The target was an excisionase-family DNA binding domain-containing protein from Parafrankia, possibly just one domain of it. The site lay along its C-terminal helix and a neighbouring loop, and the binder was an antibody Fv.

Target sequence: MPALASSAVASTSGGHTEPLLTLDEVCSELRITRSTFYDWRLKGLAPKCITLPSRKVRVERSELEAWKAALRDAE

Starting binder: VH: QVQLVQSGAEVKKPGASVKVSCKASGYTFNVSAHHWVRQAPGQGLEWIGKIVLVYDTTHFNQKFEDRATLTVDRSTSTVYMELSSLRSEDTAVYYCAKLSHGYLAYWGQGTTVTVSS VL: DIQMTQSPSSLSASVGDRVTITCRTSGNINNKLAWYQQKPGKAPKLLIYNANTLADAVPSRFSGSGSGTDYTLTISSLQPEDFATYYCQHRYSLPWTFGGGTKVEIK

Predicted starting complex, target first:
Amino acid sequence: MPALASSAVASTSGGHTEPLLTLDEVCSELRITRSTFYDWRLKGLAPKCITLPSRKVRVERSELEAWKAALRDAE
Amino acid sequence: QVQLVQSGAEVKKPGASVKVSCKASGYTFNVSAHHWVRQAPGQGLEWIGKIVLVYDTTHFNQKFEDRATLTVDRSTSTVYMELSSLRSEDTAVYYCAKLSHGYLAYWGQGTTVTVSS
Amino acid sequence: DIQMTQSPSSLSASVGDRVTITCRTSGNINNKLAWYQQKPGKAPKLLIYNANTLADAVPSRFSGSGSGTDYTLTISSLQPEDFATYYCQHRYSLPWTFGGGTKVEIK
Repeated sequence: MPALASSAVASTSGGHTEPLLTLDEVCSELRITRSTFYDWRLKGLAPKCITLPSRKVRVERSELEAWKAALRDAE
Repeated sequence: QVQLVQSGAEVKKPGASVKVSCKASGYTFNVSAHHWVRQAPGQGLEWIGKIVLVYDTTHFNQKFEDRATLTVDRSTSTVYMELSSLRSEDTAVYYCAKLSHGYLAYWGQGTTVTVSS
Repeated sequence: DIQMTQSPSSLSASVGDRVTITCRTSGNINNKLAWYQQKPGKAPKLLIYNANTLADAVPSRFSGSGSGTDYTLTISSLQPEDFATYYCQHRYSLPWTFGGGTKVEIK
């Protein structure tokens, strides 16, 4: 089996745990630029982030969905 | 986890003002809306208004529009409700609340405001 | 303003009874209705939203039904912990309004 076909499975340690989203994945899903995301983050408007020991930024799927829900509720 | 913690009980004289705080945690504060609801002793629930932080707007029940003010301190994740020109009929428990699924799912513990001579 | 009329205003029932509470609205609210439970000295707790959707961690004995201007909260088998006051509330338009409440007393 190709290694690429199981990369999400190979990286999963808790079975049902979703992978952490990268900044690029979040920006793509929201259809925004990285610059916009950083501006939102500065203003406290961005989804809650996790900073890894490597200093790379990640977002939990649950946090992104809660953030979207909060915007829907604000309308 | 969402938490809303309100300031303590207040006793006021008629004509005074009261300012109730609601400190929020566990969510992205600045994209949220916060609602205020009151309940007079032995009575039902009454919606006062909301502050919509992402759009920096406020909306009030017309009953309160000339006396109520909703403000925010974004640095402390705290929203405030101020009610001026207090009357005895403003004696109530005041709640802050946050939506989930479009409905008031998270509530503060309530702040008792007593207006008496 | 949309007026919310709950009935009955109070009721007494025994453990195990089926309890039905109604909420009538002065205009169509298009299922934008919630039910709340409130126990003495406590904040309201969301039970049902969007007329018929059970909120998280709410026992399945609670259900909501109705449409248009007529809505119902049902407790299929009343338990001692269900002693409380129940409120309906709409979010169809501003201002949001609540029903007058239904106090449920356990015999």

Every structure and binding outcome here came from a computational prediction, and nothing was measured in an assay. Binder residues are marked heavy or light and numbered sequentially along each chain, not by an antibody scheme.

At the start, the heavy chain made the steady contacts. Its CDR-H1 met target K43, L45, W67, L71 and A74, its CDR-H2 rested against target L71 and A74, and its CDR-H3 reached target D73.

## Round 1: heavy L99D

Heavy L99, in CDR-H3, lay against target D73. The prediction for heavy L99D: a much worse binder. The model could no longer place the antibody reliably, probably because the swap removed packing surface and put one negative charge beside another. The starting design remained the running best.

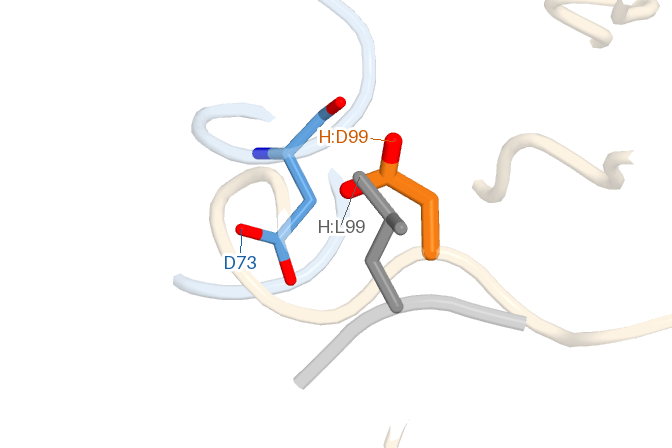
Heavy L99D is overlaid on the earlier pose near target D73, with the old side chain gray, the new one orange and the target residue blue. Throughout, dashed lines are the polar contacts of just the one model drawn; the discussion ignores those that don't recur across predictions.

## Round 2: heavy T28H/V31I/H34Q

In CDR-H1, heavy T28 touched target W67, heavy V31 sat against target L45 and L71, and heavy H34 had no lasting contact. The combined change was predicted to be about neutral for binding and was not kept.

Heavy H28 hydrogen-bonded to target E63 and added packing with A66, while heavy I31 also reached target W67 and A70. Heavy Q34 stayed uninvolved, and the heavy H101 backbone gained a hydrogen bond to target D73. The contacts did not explain why these additions brought no benefit.

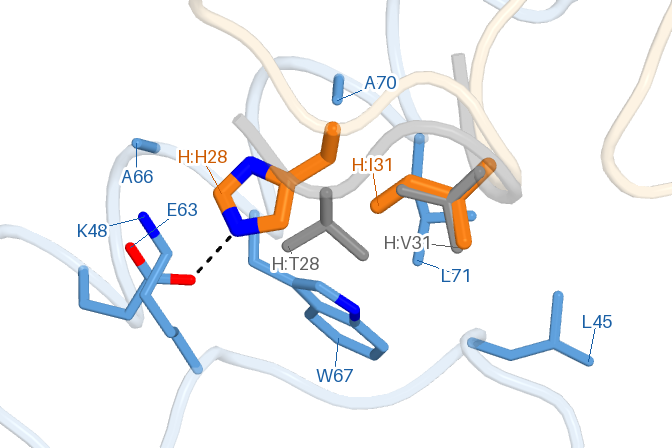
Heavy T28H/V31I is shown with target L45, K48, E63, A66, W67, A70 and L71.

## Round 3: heavy V31A

This swap trimmed the valine lying against target L45 and L71. The model estimated that heavy V31A diminished binding, so valine stayed. No dependable pose emerged, and alanine was probably too small to cover those leucines.

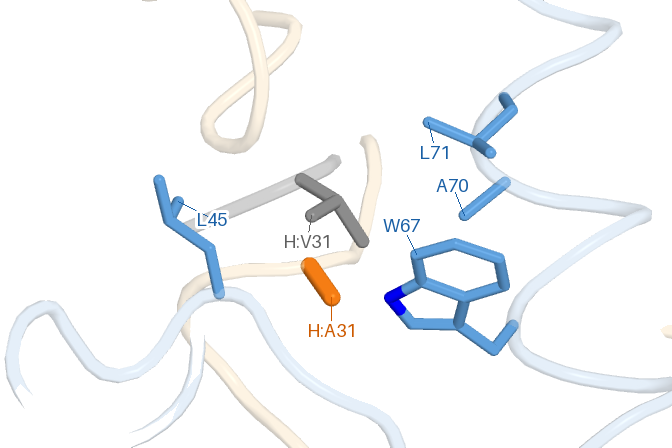
Heavy V31A is shown with target L45, W67, A70 and L71.

## Round 4: heavy N30G/A33W/L99N

Heavy N30 hydrogen-bonded to the target K43 backbone, heavy A33 touched target A74, and heavy L99 met target D73. Given these swaps, the model expected weaker binding, and they were dropped.

The binding geometry became uncertain. A lost hydrogen bond, a crowding tryptophan or the missing leucine could each have contributed.

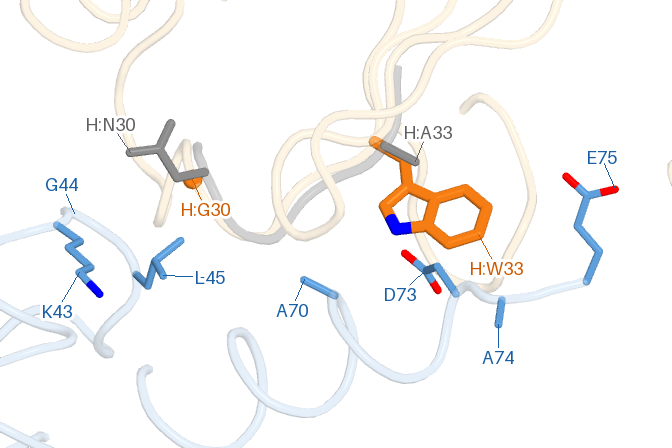
Heavy N30G/A33W is shown with target K43, G44, L45, A70, D73, A74 and E75.

## Round 5: heavy V31N

An amide replaced the valine facing target L45 and L71. In summary, heavy V31N was a predicted setback and was discarded. The model found no convincing placement, plausibly because leucine side chains offer an amide no hydrogen-bond partners in return for shedding water.

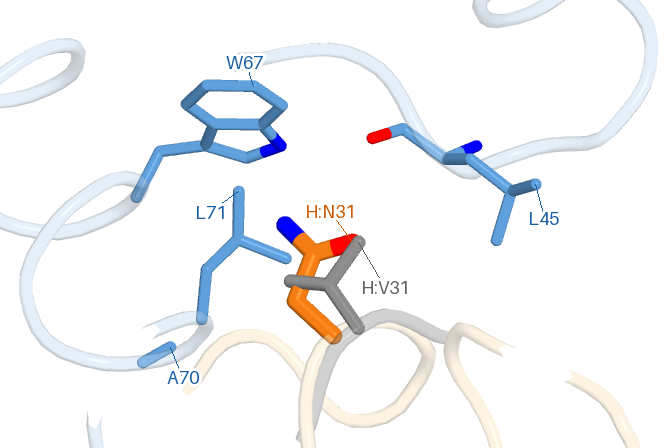
Heavy V31N is shown with target L45, W67, A70 and L71.

## Round 6: heavy N30D/K50R/Y55G

Heavy N30 bonded to the target K43 backbone. In CDR-H2, heavy K50 grazed target E75, and heavy Y55 brushed target A74 and E75. Predicted engagement of the target by this variant waned sharply, leaving the running best unchanged.

The pose was unreliable. Aspartate may have been a poor partner for backbone carbonyls near the target loop, but its effect could not be separated from the other swaps.

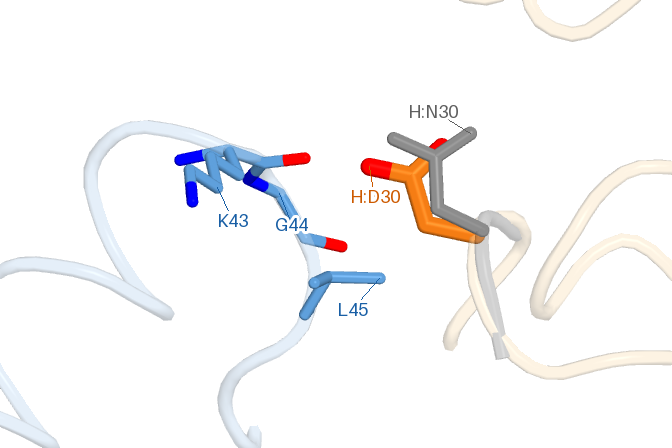
Heavy N30D is overlaid on the earlier pose beside target K43, G44 and L45.

## Round 7: heavy Y55S/L99N/S100Y

Heavy Y55 skimmed target A74 and E75, while heavy L99 pressed against target D73 and heavy S100 only just reached it. The computed verdict on these swaps: a worse binder, which was set aside.

There was no trustworthy pose to inspect. Every variant lacking heavy L99 had fared poorly, which suggested that its packing mattered, although this round did not isolate it.

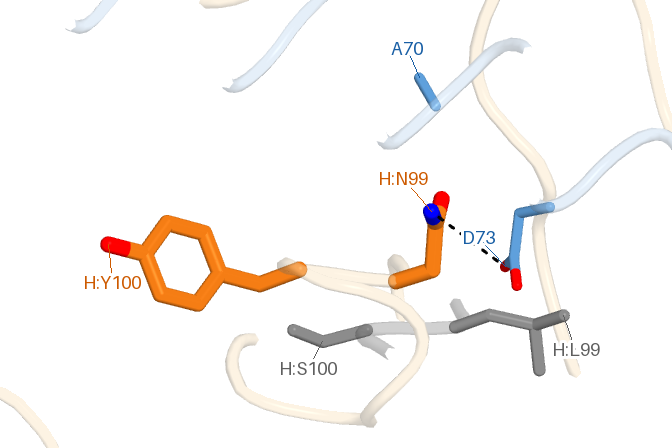
Heavy L99N/S100Y is shown with target A70 and D73.

## Round 8: heavy G102K

Heavy G102, in CDR-H3, hydrogen-bonded to target D73 through its backbone. The heavy G102K change helped predicted binding and became the running best.

Lysine kept that bond, formed a salt bridge with target E75 and hydrogen-bonded to the target R72 backbone. Heavy T28 also picked up target L45. A long, positive side chain probably suited the target's acidic C-terminal end.

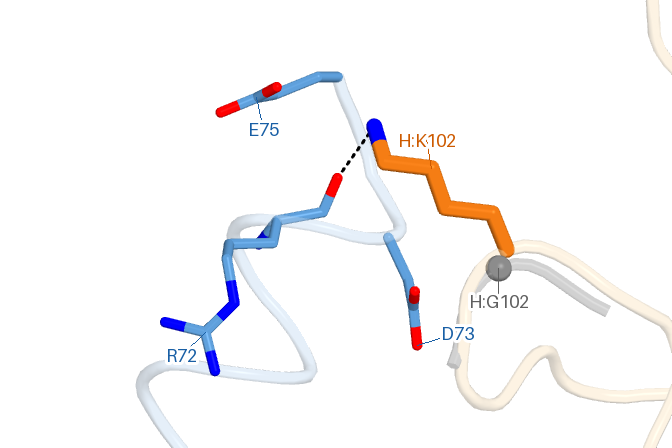
Heavy G102K is shown with target R72, D73 and E75.

## Round 9: heavy T28Y

Heavy T28 now rested against target L45 and W67. The model estimated that heavy T28Y boosted binding greatly, and it joined heavy G102K in the running best.

Tyrosine nestled against target P47, K48, A66 and W67, hydrogen-bonding to E63 and the K48 backbone. Heavy N30 shifted its hydrogen bond from the backbone of target K43 to that of G44. The ring seemed to fill the space between loop and helix, with its hydroxyl linking both sides.

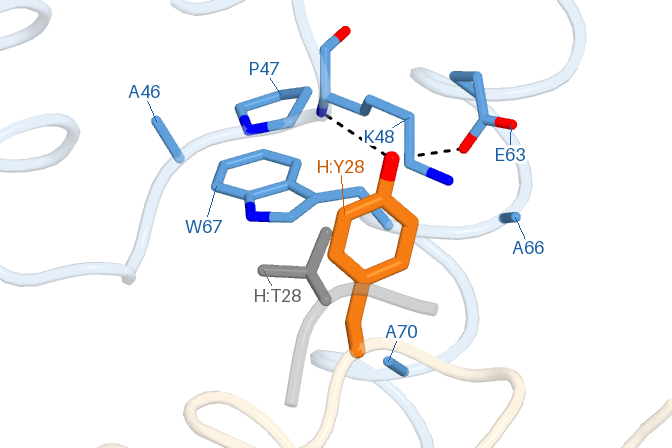
Heavy T28Y is shown with target A46, P47, K48, E63, A66, W67 and A70.

## Round 10: heavy V31F

An aromatic ring replaced the valine on target L45 and L71. Given heavy V31F, the model expected greatly diminished binding, so valine was retained.

Phenylalanine kept those partners and added target W67 and A70. Heavy Y28 gained target A70, and heavy A33 and K50 reached target E75. However, heavy N30 lost its bond to target G44, and heavy A33 and V52 came off target A74. The extra bulk probably pushed the surrounding interface out of register.

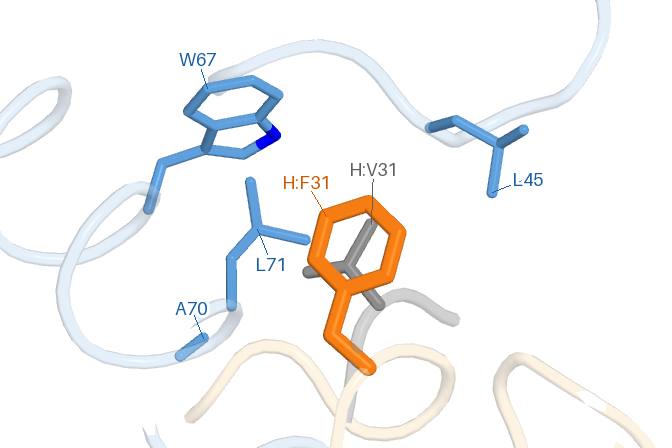
Heavy V31F is shown with target L45, W67, A70 and L71.

## Round 11: heavy K102N

In the running best, heavy K102 leaned on target R72, bonded to D73 through its own backbone and paired with E75. Overall, heavy K102N was a predicted setback, and lysine stayed.

Asparagine preserved only the bond to target D73. The heavy H101 backbone also bonded to that residue, but this apparently did not replace the lost salt bridge and packing.

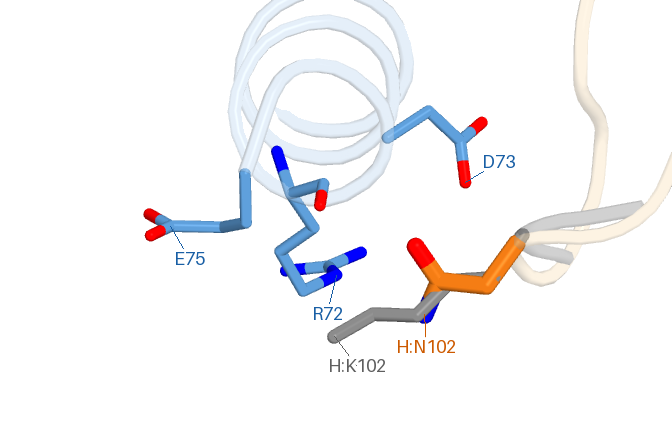
Heavy K102N is shown with target R72, D73 and E75.

## Round 12: heavy Y28H/V31T/K102R

Heavy Y28 bridged the target's loop and helix, heavy V31 covered target L45 and L71, and heavy K102 met target R72, D73 and E75. Modelled engagement by this variant fell steeply, and none of the swaps was kept.

Heavy H28 touched only target W67. Heavy T31 still met the leucines, while heavy R102 held target D73 and E75 but lost R72. Losing the tyrosine's network was a likely cause, though threonine's polarity or arginine's shape may also have hurt.

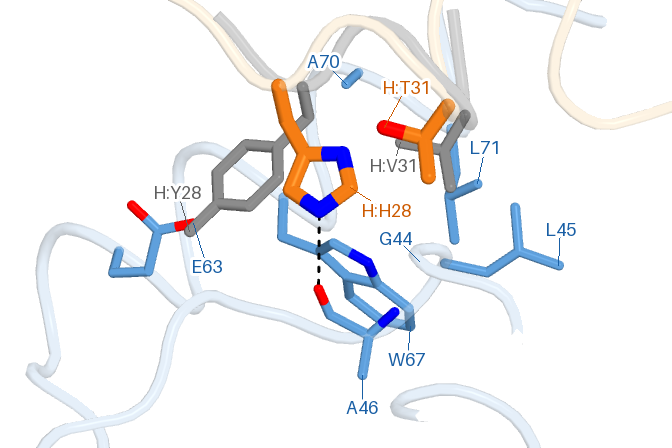
Heavy Y28H/V31T is shown with target G44, L45, A46, E63, W67, A70 and L71.

## Round 13: heavy Y28W

Heavy Y28 lay against target P47, K48, A66 and W67, bonding to E63 and the K48 backbone. The prediction for heavy Y28W: a far worse binder, so tyrosine remained.

Tryptophan touched target E63, A66 and W67 but lost the loop contacts and hydrogen bonds. Heavy N30 switched from target G44 back to K43, and heavy V31 gained target W67. Aromatic bulk apparently could not substitute for tyrosine's shape and hydroxyl.

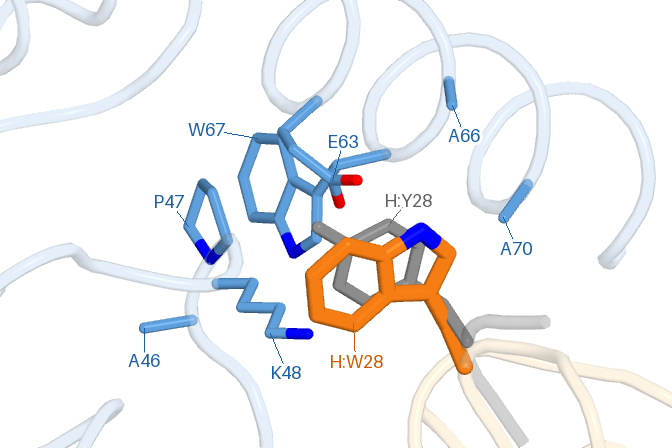
Heavy Y28W is shown with target A46, P47, K48, E63, A66, W67 and A70.

## Round 14: heavy N30K/Y55R and light N30G

Heavy N30 hydrogen-bonded to the target G44 backbone, while heavy Y55 and light N30, in CDR-L1, had no persistent contact. The combined change helped predicted binding and became the running best.

Heavy K30 traded the hydrogen bond for packing against target G44, heavy R55 bonded to the target A74 backbone, and light G30 remained uninvolved. Arginine's reach and charge may have suited the acidic end of the target, but no swap could be credited alone.

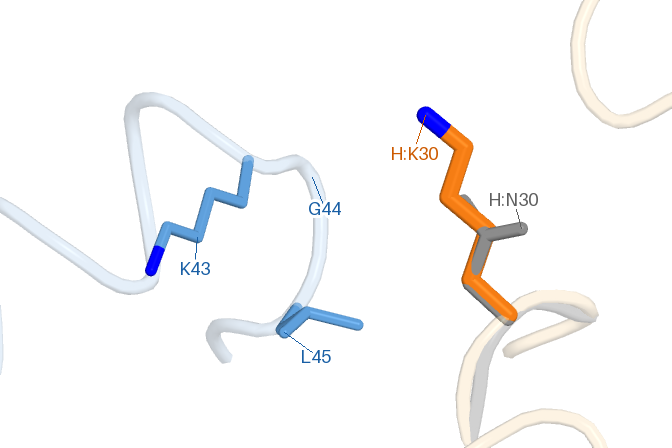
Heavy N30K is shown beside target K43, G44 and L45, with the old binder overlaid on the new pose.

## Round 15: heavy Y106L

Heavy Y106, in CDR-H3, made no consistent contact with the target. The model estimated that heavy Y106L diminished binding, and it was dropped. Leucine made no steady contact either, so the interface offered no explanation. The tyrosine may have supported the antibody loop's shape.

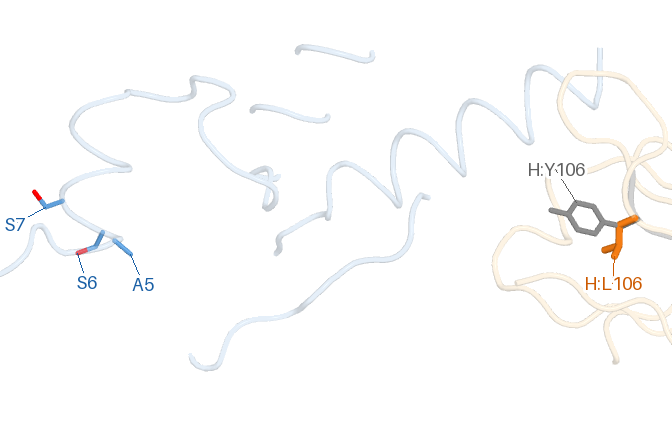
Heavy Y106L is shown with target A5, S6 and S7.

## The final design and its lessons

The overall best came from round 14 and carried heavy T28Y/N30K/Y55R/G102K with light N30G. It was predicted to bind far better than the start, with a confidently modelled interface.

Final binder: VH: QVQLVQSGAEVKKPGASVKVSCKASGYYFKVSAHHWVRQAPGQGLEWIGKIVLVRDTTHFNQKFEDRATLTVDRSTSTVYMELSSLRSEDTAVYYCAKLSHKYLAYWGQGTTVTVSS VL: DIQMTQSPSSLSASVGDRVTITCRTSGNIGNKLAWYQQKPGKAPKLLIYNANTLADAVPSRFSGSGSGTDYTLTISSLQPEDFATYYCQHRYSLPWTFGGGTKVEIK

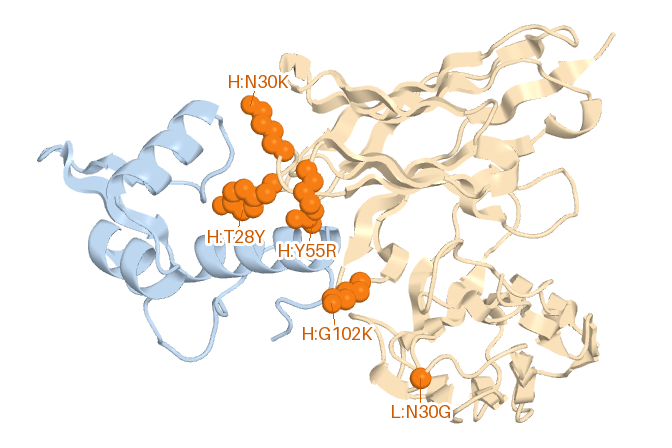
The final complex is shown with the target pale blue, the binder pale orange and the side chains that differ from the start as orange spheres.

The predictions favored tyrosine at heavy 28, spanning the target's loop and helix, and lysine at heavy 102, pairing with target E75. They also favored a modest, branched hydrophobe at heavy 31 against target L45 and L71, and leucine at heavy 99 against target D73. Small nonpolar residues at heavy 33, 52 and 54 covered target L71 and A74, though none was varied alone. Heavy K30, heavy R55 and light G30 were supported only as a set.

The predictions argued against tryptophan at heavy 28, a tiny, polar or aromatic residue at heavy 31, an acid at heavy 99, a short neutral residue at heavy 102, and leucine at heavy 106. Extra contacts at one position were no guarantee of better predicted binding, especially when neighbouring contacts were lost.